# Substitutions in a minibinder against an Rrf2 family regulator

The target is an Rrf2 family transcriptional regulator from an Alphaproteobacteria bacterium.

Target sequence: MGFLPDRVVLAMKAAFYIAYNGRQDRPVTSAEIVEHFDLKERALEPVLQRLSNEGIIVSIKGPKGGYFVDDPVNTTLKDIVGCFFESATDKTDFPDAFDRILISRVEDGFEKWQDILSATSLQYLCNEARKSHIPTIESPPPLDFVV

Starting binder: GKEEKRRRAEELLESAKRRVREKAGGKEDEETQLRIDMLEIMFSMFKFLLSELENEDGQDLLFRAYALIINRLAA

Backbone model:
Amino acid sequence: MGFLPDRVVLAMKAAFYIAYNGRQDRPVTSAEIVEHFDLKERALEPVLQRLSNEGIIVSIKGPKGGYFVDDPVNTTLKDIVGCFFESATDKTDFPDAFDRILISRVEDGFEKWQDILSATSLQYLCNEARKSHIPTIESPPPLDFVV
Amino acid sequence: GKEEKRRRAEELLESAKRRVREKAGGKEDEETQLRIDMLEIMFSMFKFLLSELENEDGQDLLFRAYALIINRLAA
């Protein structure tokens, strides 16, 4: 597919999994994420560290530690992309006034792109998962009804 | 057309990624990877904006601005 960078997609998947399965009193461990997505731990660790540093997920230290999302209603896909992207268009970096005008028009378009991502919160994704009956790691799957 | 501009933009992206990796001396550390991520996100935004434009002059302006930004980010 390649529409978004692989590390950004991994960050979105990890944050969604943590939001859906984790609580402060029962955080999701990195081992659980690695097992669920069949990942290499060294690929996941920098992503979790970045998400934690940027406040997307909360890290709980210690042997019973792990991660949870404390504000899924206000955490969007735009916030997750923002962990891997800083605006590089400081206007002092482009001293030519004509270049600045061109860049300004493109930046307006980038804002439109970012607005699409801001429409989807982690809470929205968790609600969709519940509608699809995806079990949490604490909830057993629904029993099949046998006639 | 749009496909030609997309190809040229991808070529600029790959050149920028090579420059970032060369400046890191071939190290695959997190700082270098974040610079690569930022370049790739910029290309994703370019592809989206390009798909929204039907006017050739607008597409040319978009490409020029993208090239300026990509080269600055790789500097």

All structures and outcomes here are predictions from a structural model, plausible but unconfirmed by measurement.

## Candidate 1

Binder Met42, in helix 2, lies against the target's Phe85 and Phe110. What does changing Met42 to Tyr do?

Result: Predicted affinity rises sharply, and this candidate becomes the parent for further substitutions. Tyr42 keeps both contacts, reaches target Ala88, and hydrogen bonds to that residue's backbone and to target Glu107. An aromatic ring with a polar tip probably suits this hydrophobic patch and its polar rim.

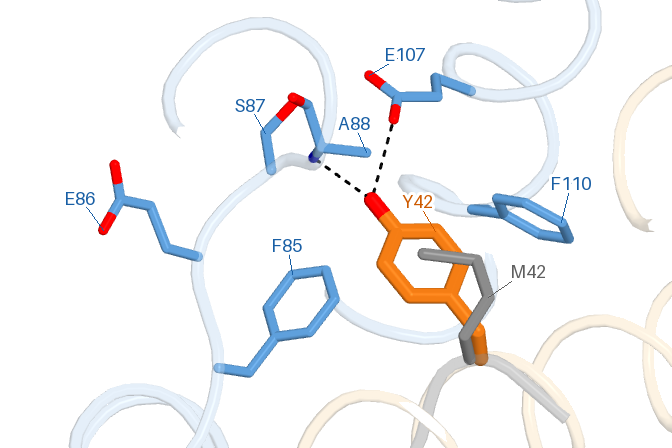
Met42 to Tyr, with the old side chain gray, the new one orange, and target residues, including Phe85, Ala88, Glu107 and Phe110, blue. Each close-up shows one of several predicted models, with close polar atoms joined by dashes; the discussion ignores those that don't recur across predictions.

## Candidate 2

In binder helix 3, Leu68 touches target Asp99 and Ile103. How does Leu68 to Ser fare?

Result: The calculation disfavors it. Ser68 trades both partners for target Phe94, and is probably too small and polar to cover Ile103.

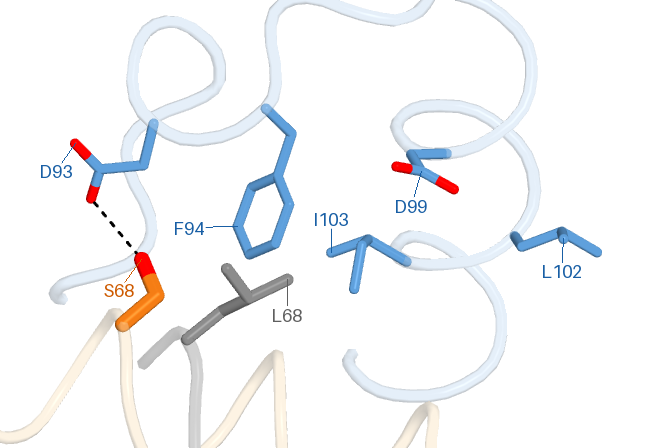
Leu68 to Ser near target Phe94, Asp99 and Ile103.

## Candidate 3

The parent's Tyr42 contacts target Phe85, Ala88, Glu107 and Phe110, while its Phe48 meets target Trp113 and Ile116. What follows from Tyr42 to Leu with Phe48 to Leu?

Result: Predicted affinity falls steeply. The model cannot place the binder reliably, so new contacts are unknown. Removing aromatic surface from helix 2 may be responsible, but neither substitution is isolated.

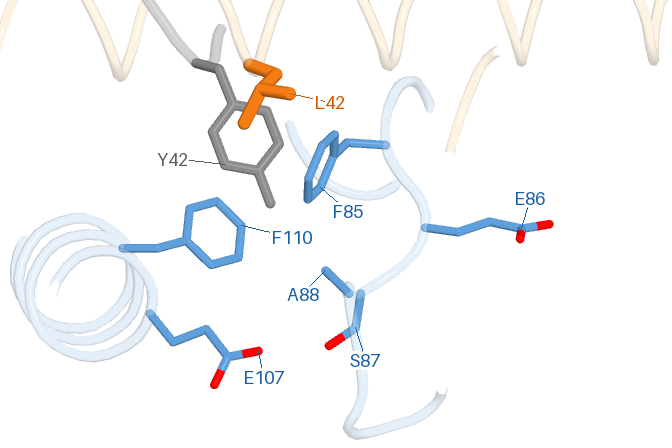
Tyr42 to Leu near target Phe85, Ala88 and Phe110.

## Candidate 4

Glu30, in binder helix 2, forms a salt bridge with target Arg7. What is the effect of Glu30 to Tyr?

Result: Predicted affinity falls. Tyr30 rests against target Arg50 and hydrogen bonds to it, which apparently does not make up for the change from a charged side chain to a bulky ring.

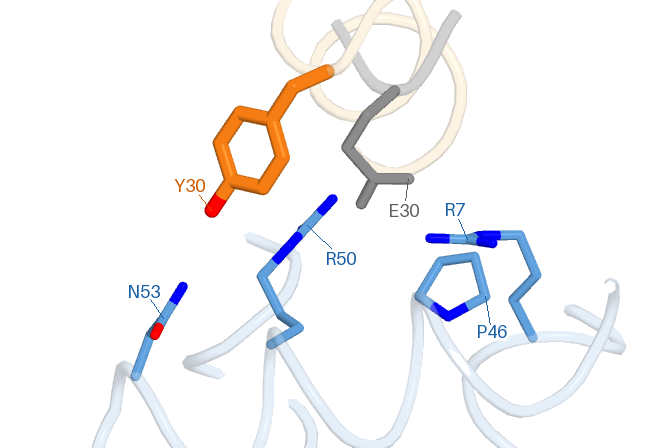
Glu30 to Tyr near target Arg7 and Arg50.

## Candidate 5

Binder Lys17, in helix 1, has no lasting target contact. Arg72, in helix 3, touches target Thr92 and Phe94 and hydrogen bonds to the Asp93 backbone. How does Lys17 to Phe with Arg72 to His compare?

Result: The pair is disfavored by the calculation. Phe17 finds no steady partner, and His72 touches target Asp93 and Phe94 without the hydrogen bond. The cost could come from either substitution.

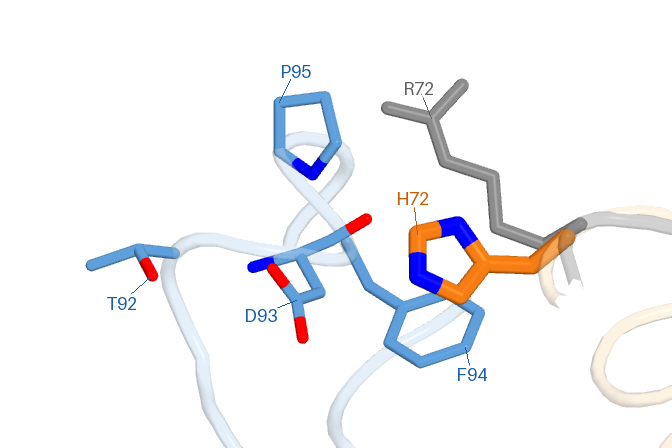
Arg72 to His near target Thr92, Asp93 and Phe94.

## Candidate 6

Binder Glu30 pairs with target Arg7, and Leu49, further along helix 2, sits against target Gly109 and Phe110. What happens with Glu30 to Tyr plus Leu49 to Phe?

Result: The calculation strongly disfavors it. Tyr30 touches target Arg50 and Phe49 adds target Trp113, but binder Ile41 loses target Val81 and Trp113, and binder Phe48 loses target Ile116. Since Tyr30 alone costs less, the larger Phe49 probably disturbs neighboring packing.

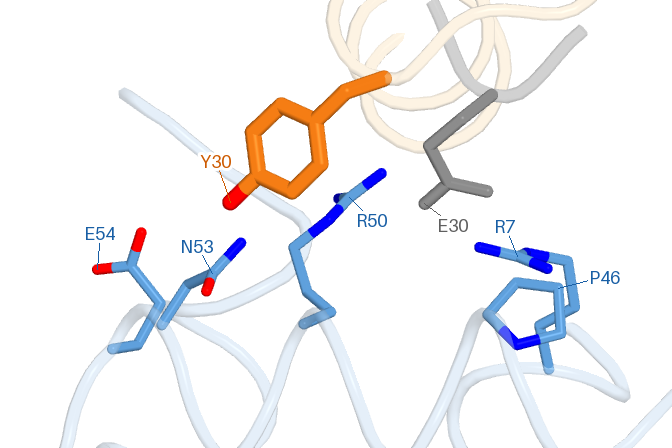
Glu30 to Tyr near target Arg7, Pro46 and Arg50.

## Candidate 7

In binder helix 2, Glu40 touches target Pro5, and Ile41 nestles among target Pro5, Val8, Val81, Phe84, Phe85 and Trp113. What do Glu40 to His and Ile41 to Tyr do together?

Result: Predicted affinity falls sharply, and no dependable binding arrangement emerges. Tyrosine may overfill the pocket around Ile41, although His40 could contribute.

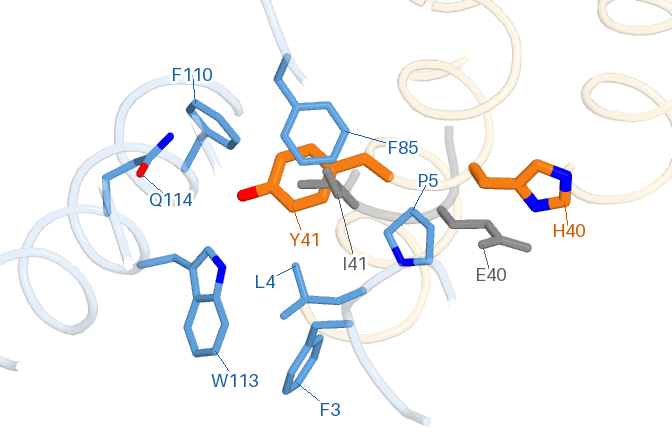
Ile41 to Tyr and Glu40 to His near target Pro5, Phe85 and Trp113.

## Candidate 8

Gln33, in binder helix 2, lies alongside target Arg7. How does Gln33 to Trp fare?

Result: It is heavily disfavored by the calculation. Trp33 keeps Arg7 and adds target Pro46, but binder Glu30 loses its salt bridge, and helix 3 loses some packing. The bulky ring may shift how the binder sits.

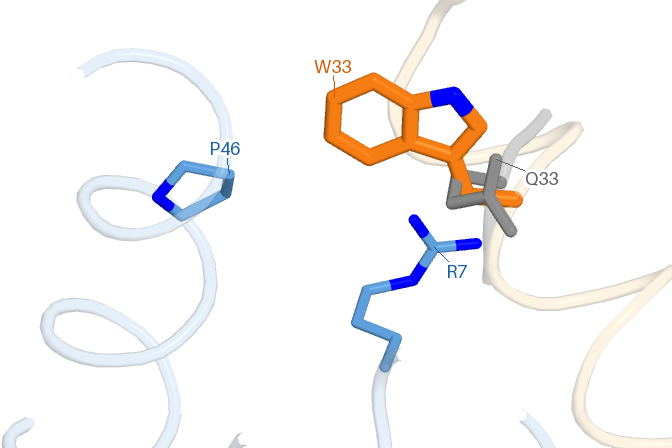
Gln33 to Trp near target Arg7 and Pro46.

## Candidate 9

Binder Ile69, in helix 3, contacts target Ala88, Phe94 and Ile103. What comes of Ile69 to Ala?

Result: Predicted affinity falls a long way. Ala69 only grazes target Ala88 and Thr89, probably leaving a hydrophobic gap that new polar contacts from binder Arg72 cannot offset.

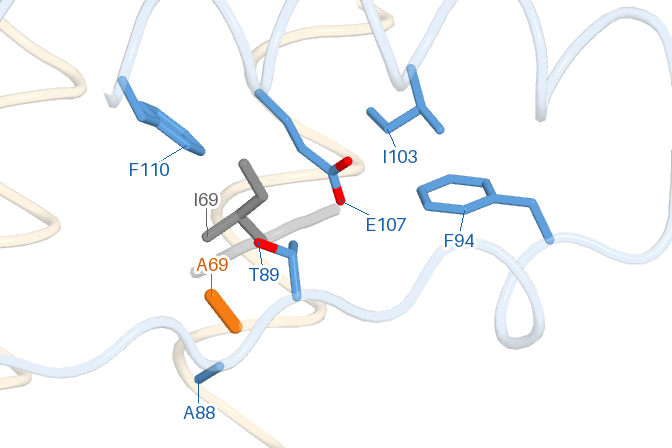
Ile69 to Ala near target Ala88, Phe94 and Ile103.

## Candidate 10

Lys47, in binder helix 2, hydrogen bonds to the backbone of target Gly2. What does Lys47 to His do?

Result: Predicted affinity is essentially unchanged, and the parent stays. His47 has no persistent target contact, suggesting that the lost bond contributes little.

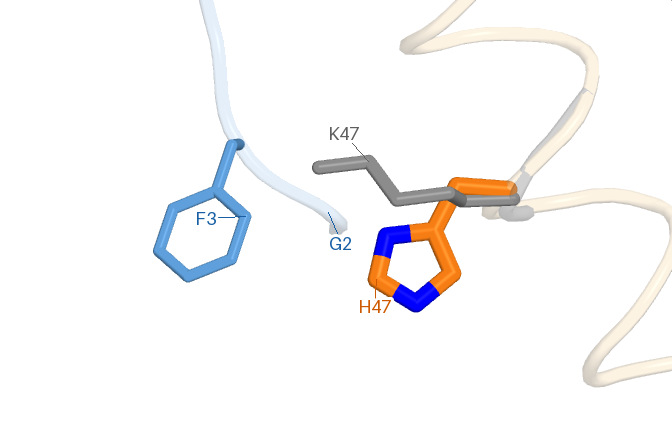
Lys47 to His near target Gly2 and Phe3.

## Candidate 11

Binder Met45, in helix 2, lies among target Phe85, Phe110 and Trp113, while binder Arg72 contacts target Thr92, Asp93 and Phe94. How does Met45 to Trp with Arg72 to Lys compare?

Result: The calculation strongly disfavors the pair. Trp45 adds target Gln114 and Lys72 forms a salt bridge with Asp93, but binder Ile41 loses target Trp113. Crowding of the aromatic cluster is plausible, though this pair cannot separate the two effects.

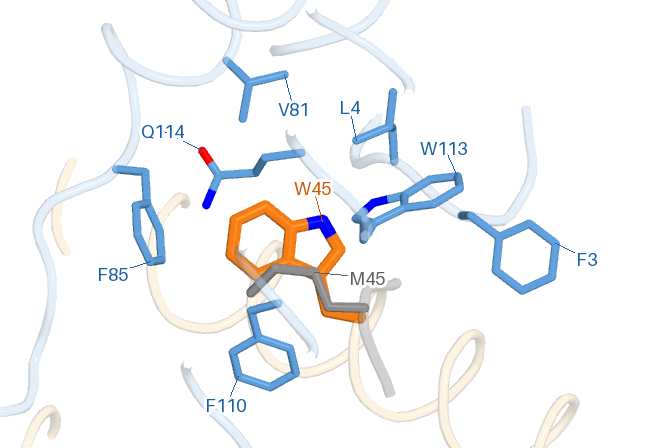
Met45 to Trp near target Phe85, Phe110, Trp113 and Gln114.

## Candidate 12

Met38, in binder helix 2, touches target Glu86 and Lys91. What is the effect of Met38 to Leu?

Result: The calculation shows no clear preference, so the parent is kept. Leu38 retains Lys91 and exchanges Glu86 for target Phe85, apparently an even trade.

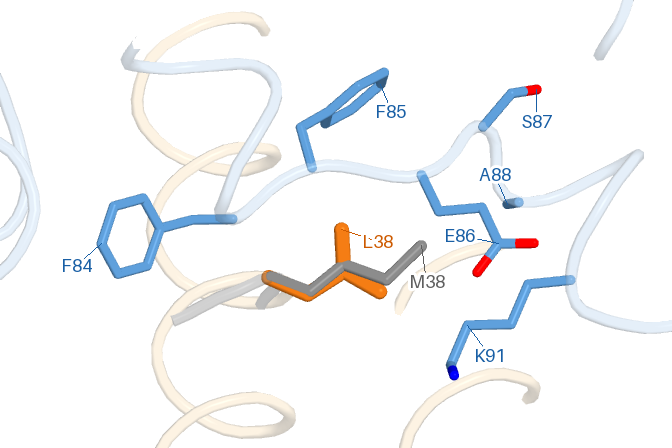
Met38 to Leu near target Phe85, Glu86 and Lys91.

## Candidate 13

Binder Asp37, in helix 2, touches target Phe84 and forms a salt bridge with target Arg7. What follows from Asp37 to Tyr?

Result: Predicted affinity falls steeply. Tyr37 touches both residues but cannot form the bridge, and binder Glu30 and Gln33 also lose Arg7. A compact acid probably organizes the contacts around this arginine.

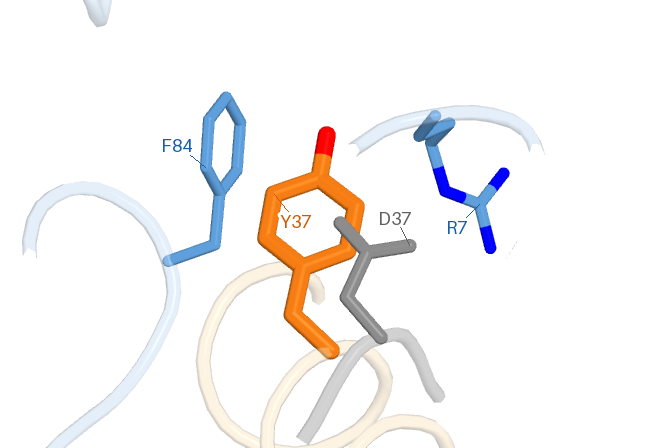
Asp37 to Tyr near target Arg7 and Phe84.

## Candidate 14

Binder Phe48 rests on target Trp113 and Ile116, and binder Arg72 meets the target loop from Thr92 to Phe94. What happens with Phe48 to Leu plus Arg72 to His?

Result: This candidate is strongly disfavored by the calculation. Leu48 keeps only Trp113, while His72 touches Phe94 and hydrogen bonds to Asp93. Reduced hydrophobic coverage may matter, but neither substitution is tested alone.

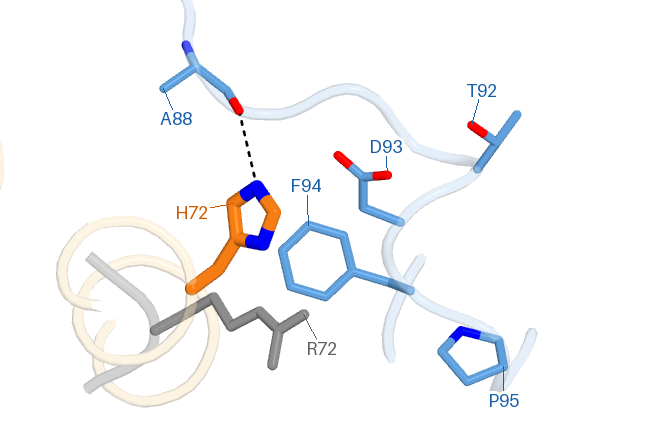
Arg72 to His near target Thr92, Asp93 and Phe94.

## Candidate 15

Binder Phe48 contacts target Trp113 and Ile116, while Ala65, in binder helix 3, faces target Ile103 and Val106. How does Phe48 to Tyr with Ala65 to Asn fare?

Result: There is a large fall in predicted affinity. Tyr48 keeps both partners, and Asn65 retains only Ile103. Each brings a polar group to a hydrophobic surface, so either could be costly.

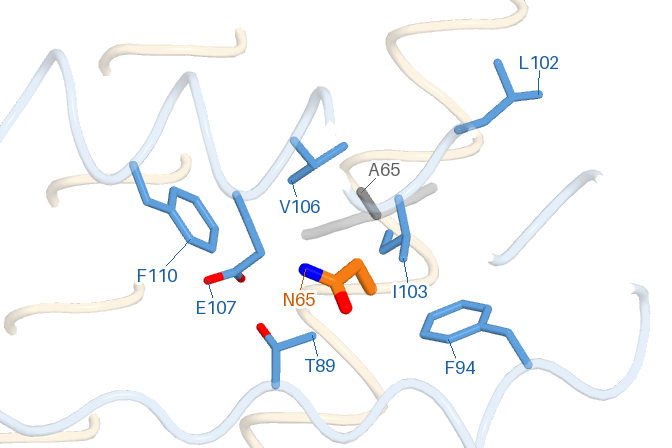
Ala65 to Asn near target Leu102, Ile103 and Val106.

## Candidate 16

Binder Met38 touches target Glu86 and Lys91, and binder Lys47 bonds to the backbone of target Gly2. What do Met38 to Ser and Lys47 to Leu do together?

Result: The calculation favors the pair, which becomes the new parent. Ser38 touches target Phe85 and hydrogen bonds to the Glu86 backbone, while Leu47 meets target Phe3. Binder Asp37 gains a salt bridge to target Arg50, and binder Glu30 switches to that arginine, though binder Tyr42 loses its bond to target Glu107. The gain may come from the backbone bond, the hydrophobic contact or both.

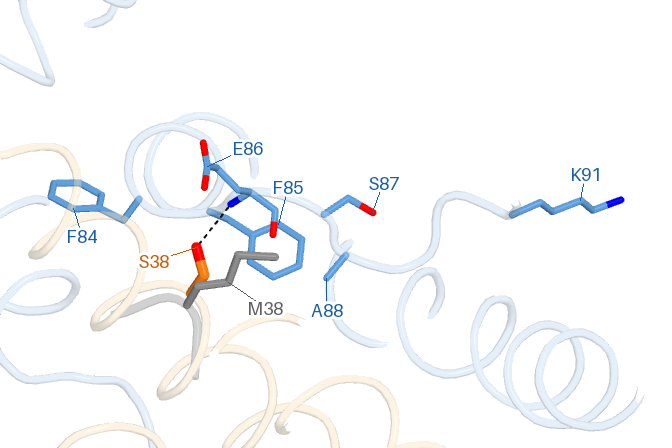
Met38 to Ser near target Phe85, Glu86 and Lys91.

## Candidate 17

The parent's Glu30 now pairs with target Arg50. What comes of Glu30 to Ala?

Result: Predicted affinity holds about level, and the parent stays. Ala30 merely brushes Arg50, so the bridge appears dispensable. The earlier cost of Tyr30 may therefore reflect bulk more than lost charge, although the parents differ.

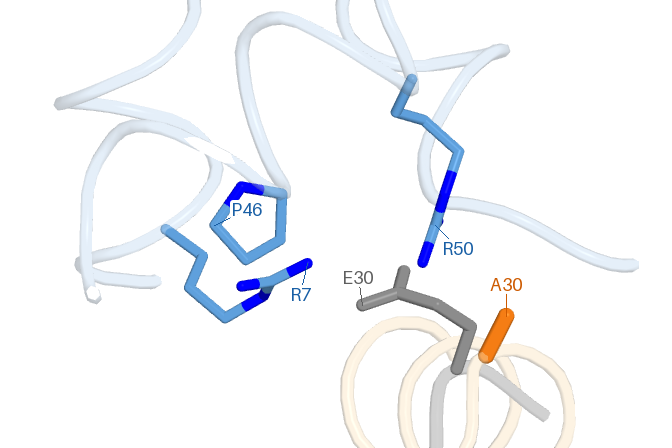
Glu30 to Ala near target Arg7 and Arg50.

## Candidate 18

Binder Glu40 lies against target Pro5. What does Glu40 to Lys do?

Result: Predicted affinity falls. Lys40 still touches Pro5, so its own contacts do not explain the result. Binder Leu34 and Asp37 lose target Arg50, and the reversed charge may be unfavorable near the target's arginines.

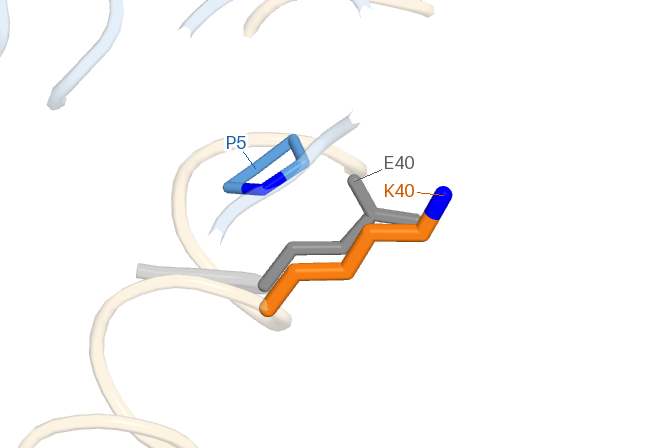
Glu40 to Lys near target Pro5.

## Candidate 19

In binder helix 3, Arg64 grazes target Leu102, while Arg72 touches target Phe94 and forms a salt bridge with target Asp93. How does Arg64 to Tyr with Arg72 to Lys compare?

Result: Predicted affinity hardly moves, and the parent is kept. Tyr64 touches Leu102 and hydrogen bonds to target Asp99, while Lys72 swaps the bridge for a backbone hydrogen bond. The effects may be small or may cancel.

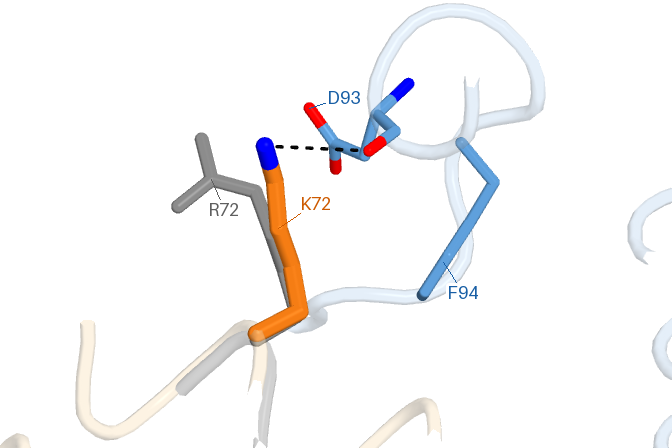
Arg72 to Lys near target Asp93 and Phe94.

## The final design and what the target wants

Candidate 16 is the best overall, with predicted affinity far above the start and a confidently modelled interface. It carries Met42 to Tyr, Met38 to Ser and Lys47 to Leu.

Final binder: GKEEKRRRAEELLESAKRRVREKAGGKEDEETQLRIDSLEIYFSMFLFLLSELENEDGQDLLFRAYALIINRLAA

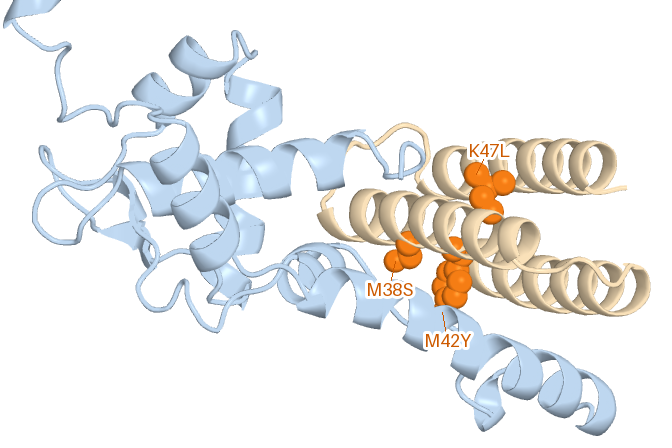
The final complex, with the target pale blue, the binder pale orange and side chains that differ from the start as orange spheres.

The predictions favor a closely fitted hydrophobic face on binder helix 2, where Ile41, Met45, Phe48 and Leu49 cover the target surface around Phe85, Phe110 and Trp113. Binder Tyr42 gives the clearest gain, combining ring contacts with a hydrogen bond to the target backbone. A small polar residue at binder position 38 and a hydrophobic one at 47 are favored as a pair.

On helix 3, the calculation prefers substantial aliphatic side chains at 68 and 69, against target Ile103. It also favors an acid at binder position 37, facing target Arg7 and Arg50, and glutamate over lysine at 40.

The predictions argue against large aromatics at binder positions 30, 33 and 37, and against shrinking 68 or 69. On the weaker evidence of paired substitutions, they also discourage enlarging 41, 45 or 49, replacing Phe48 or Ala65, and placing histidine at 72.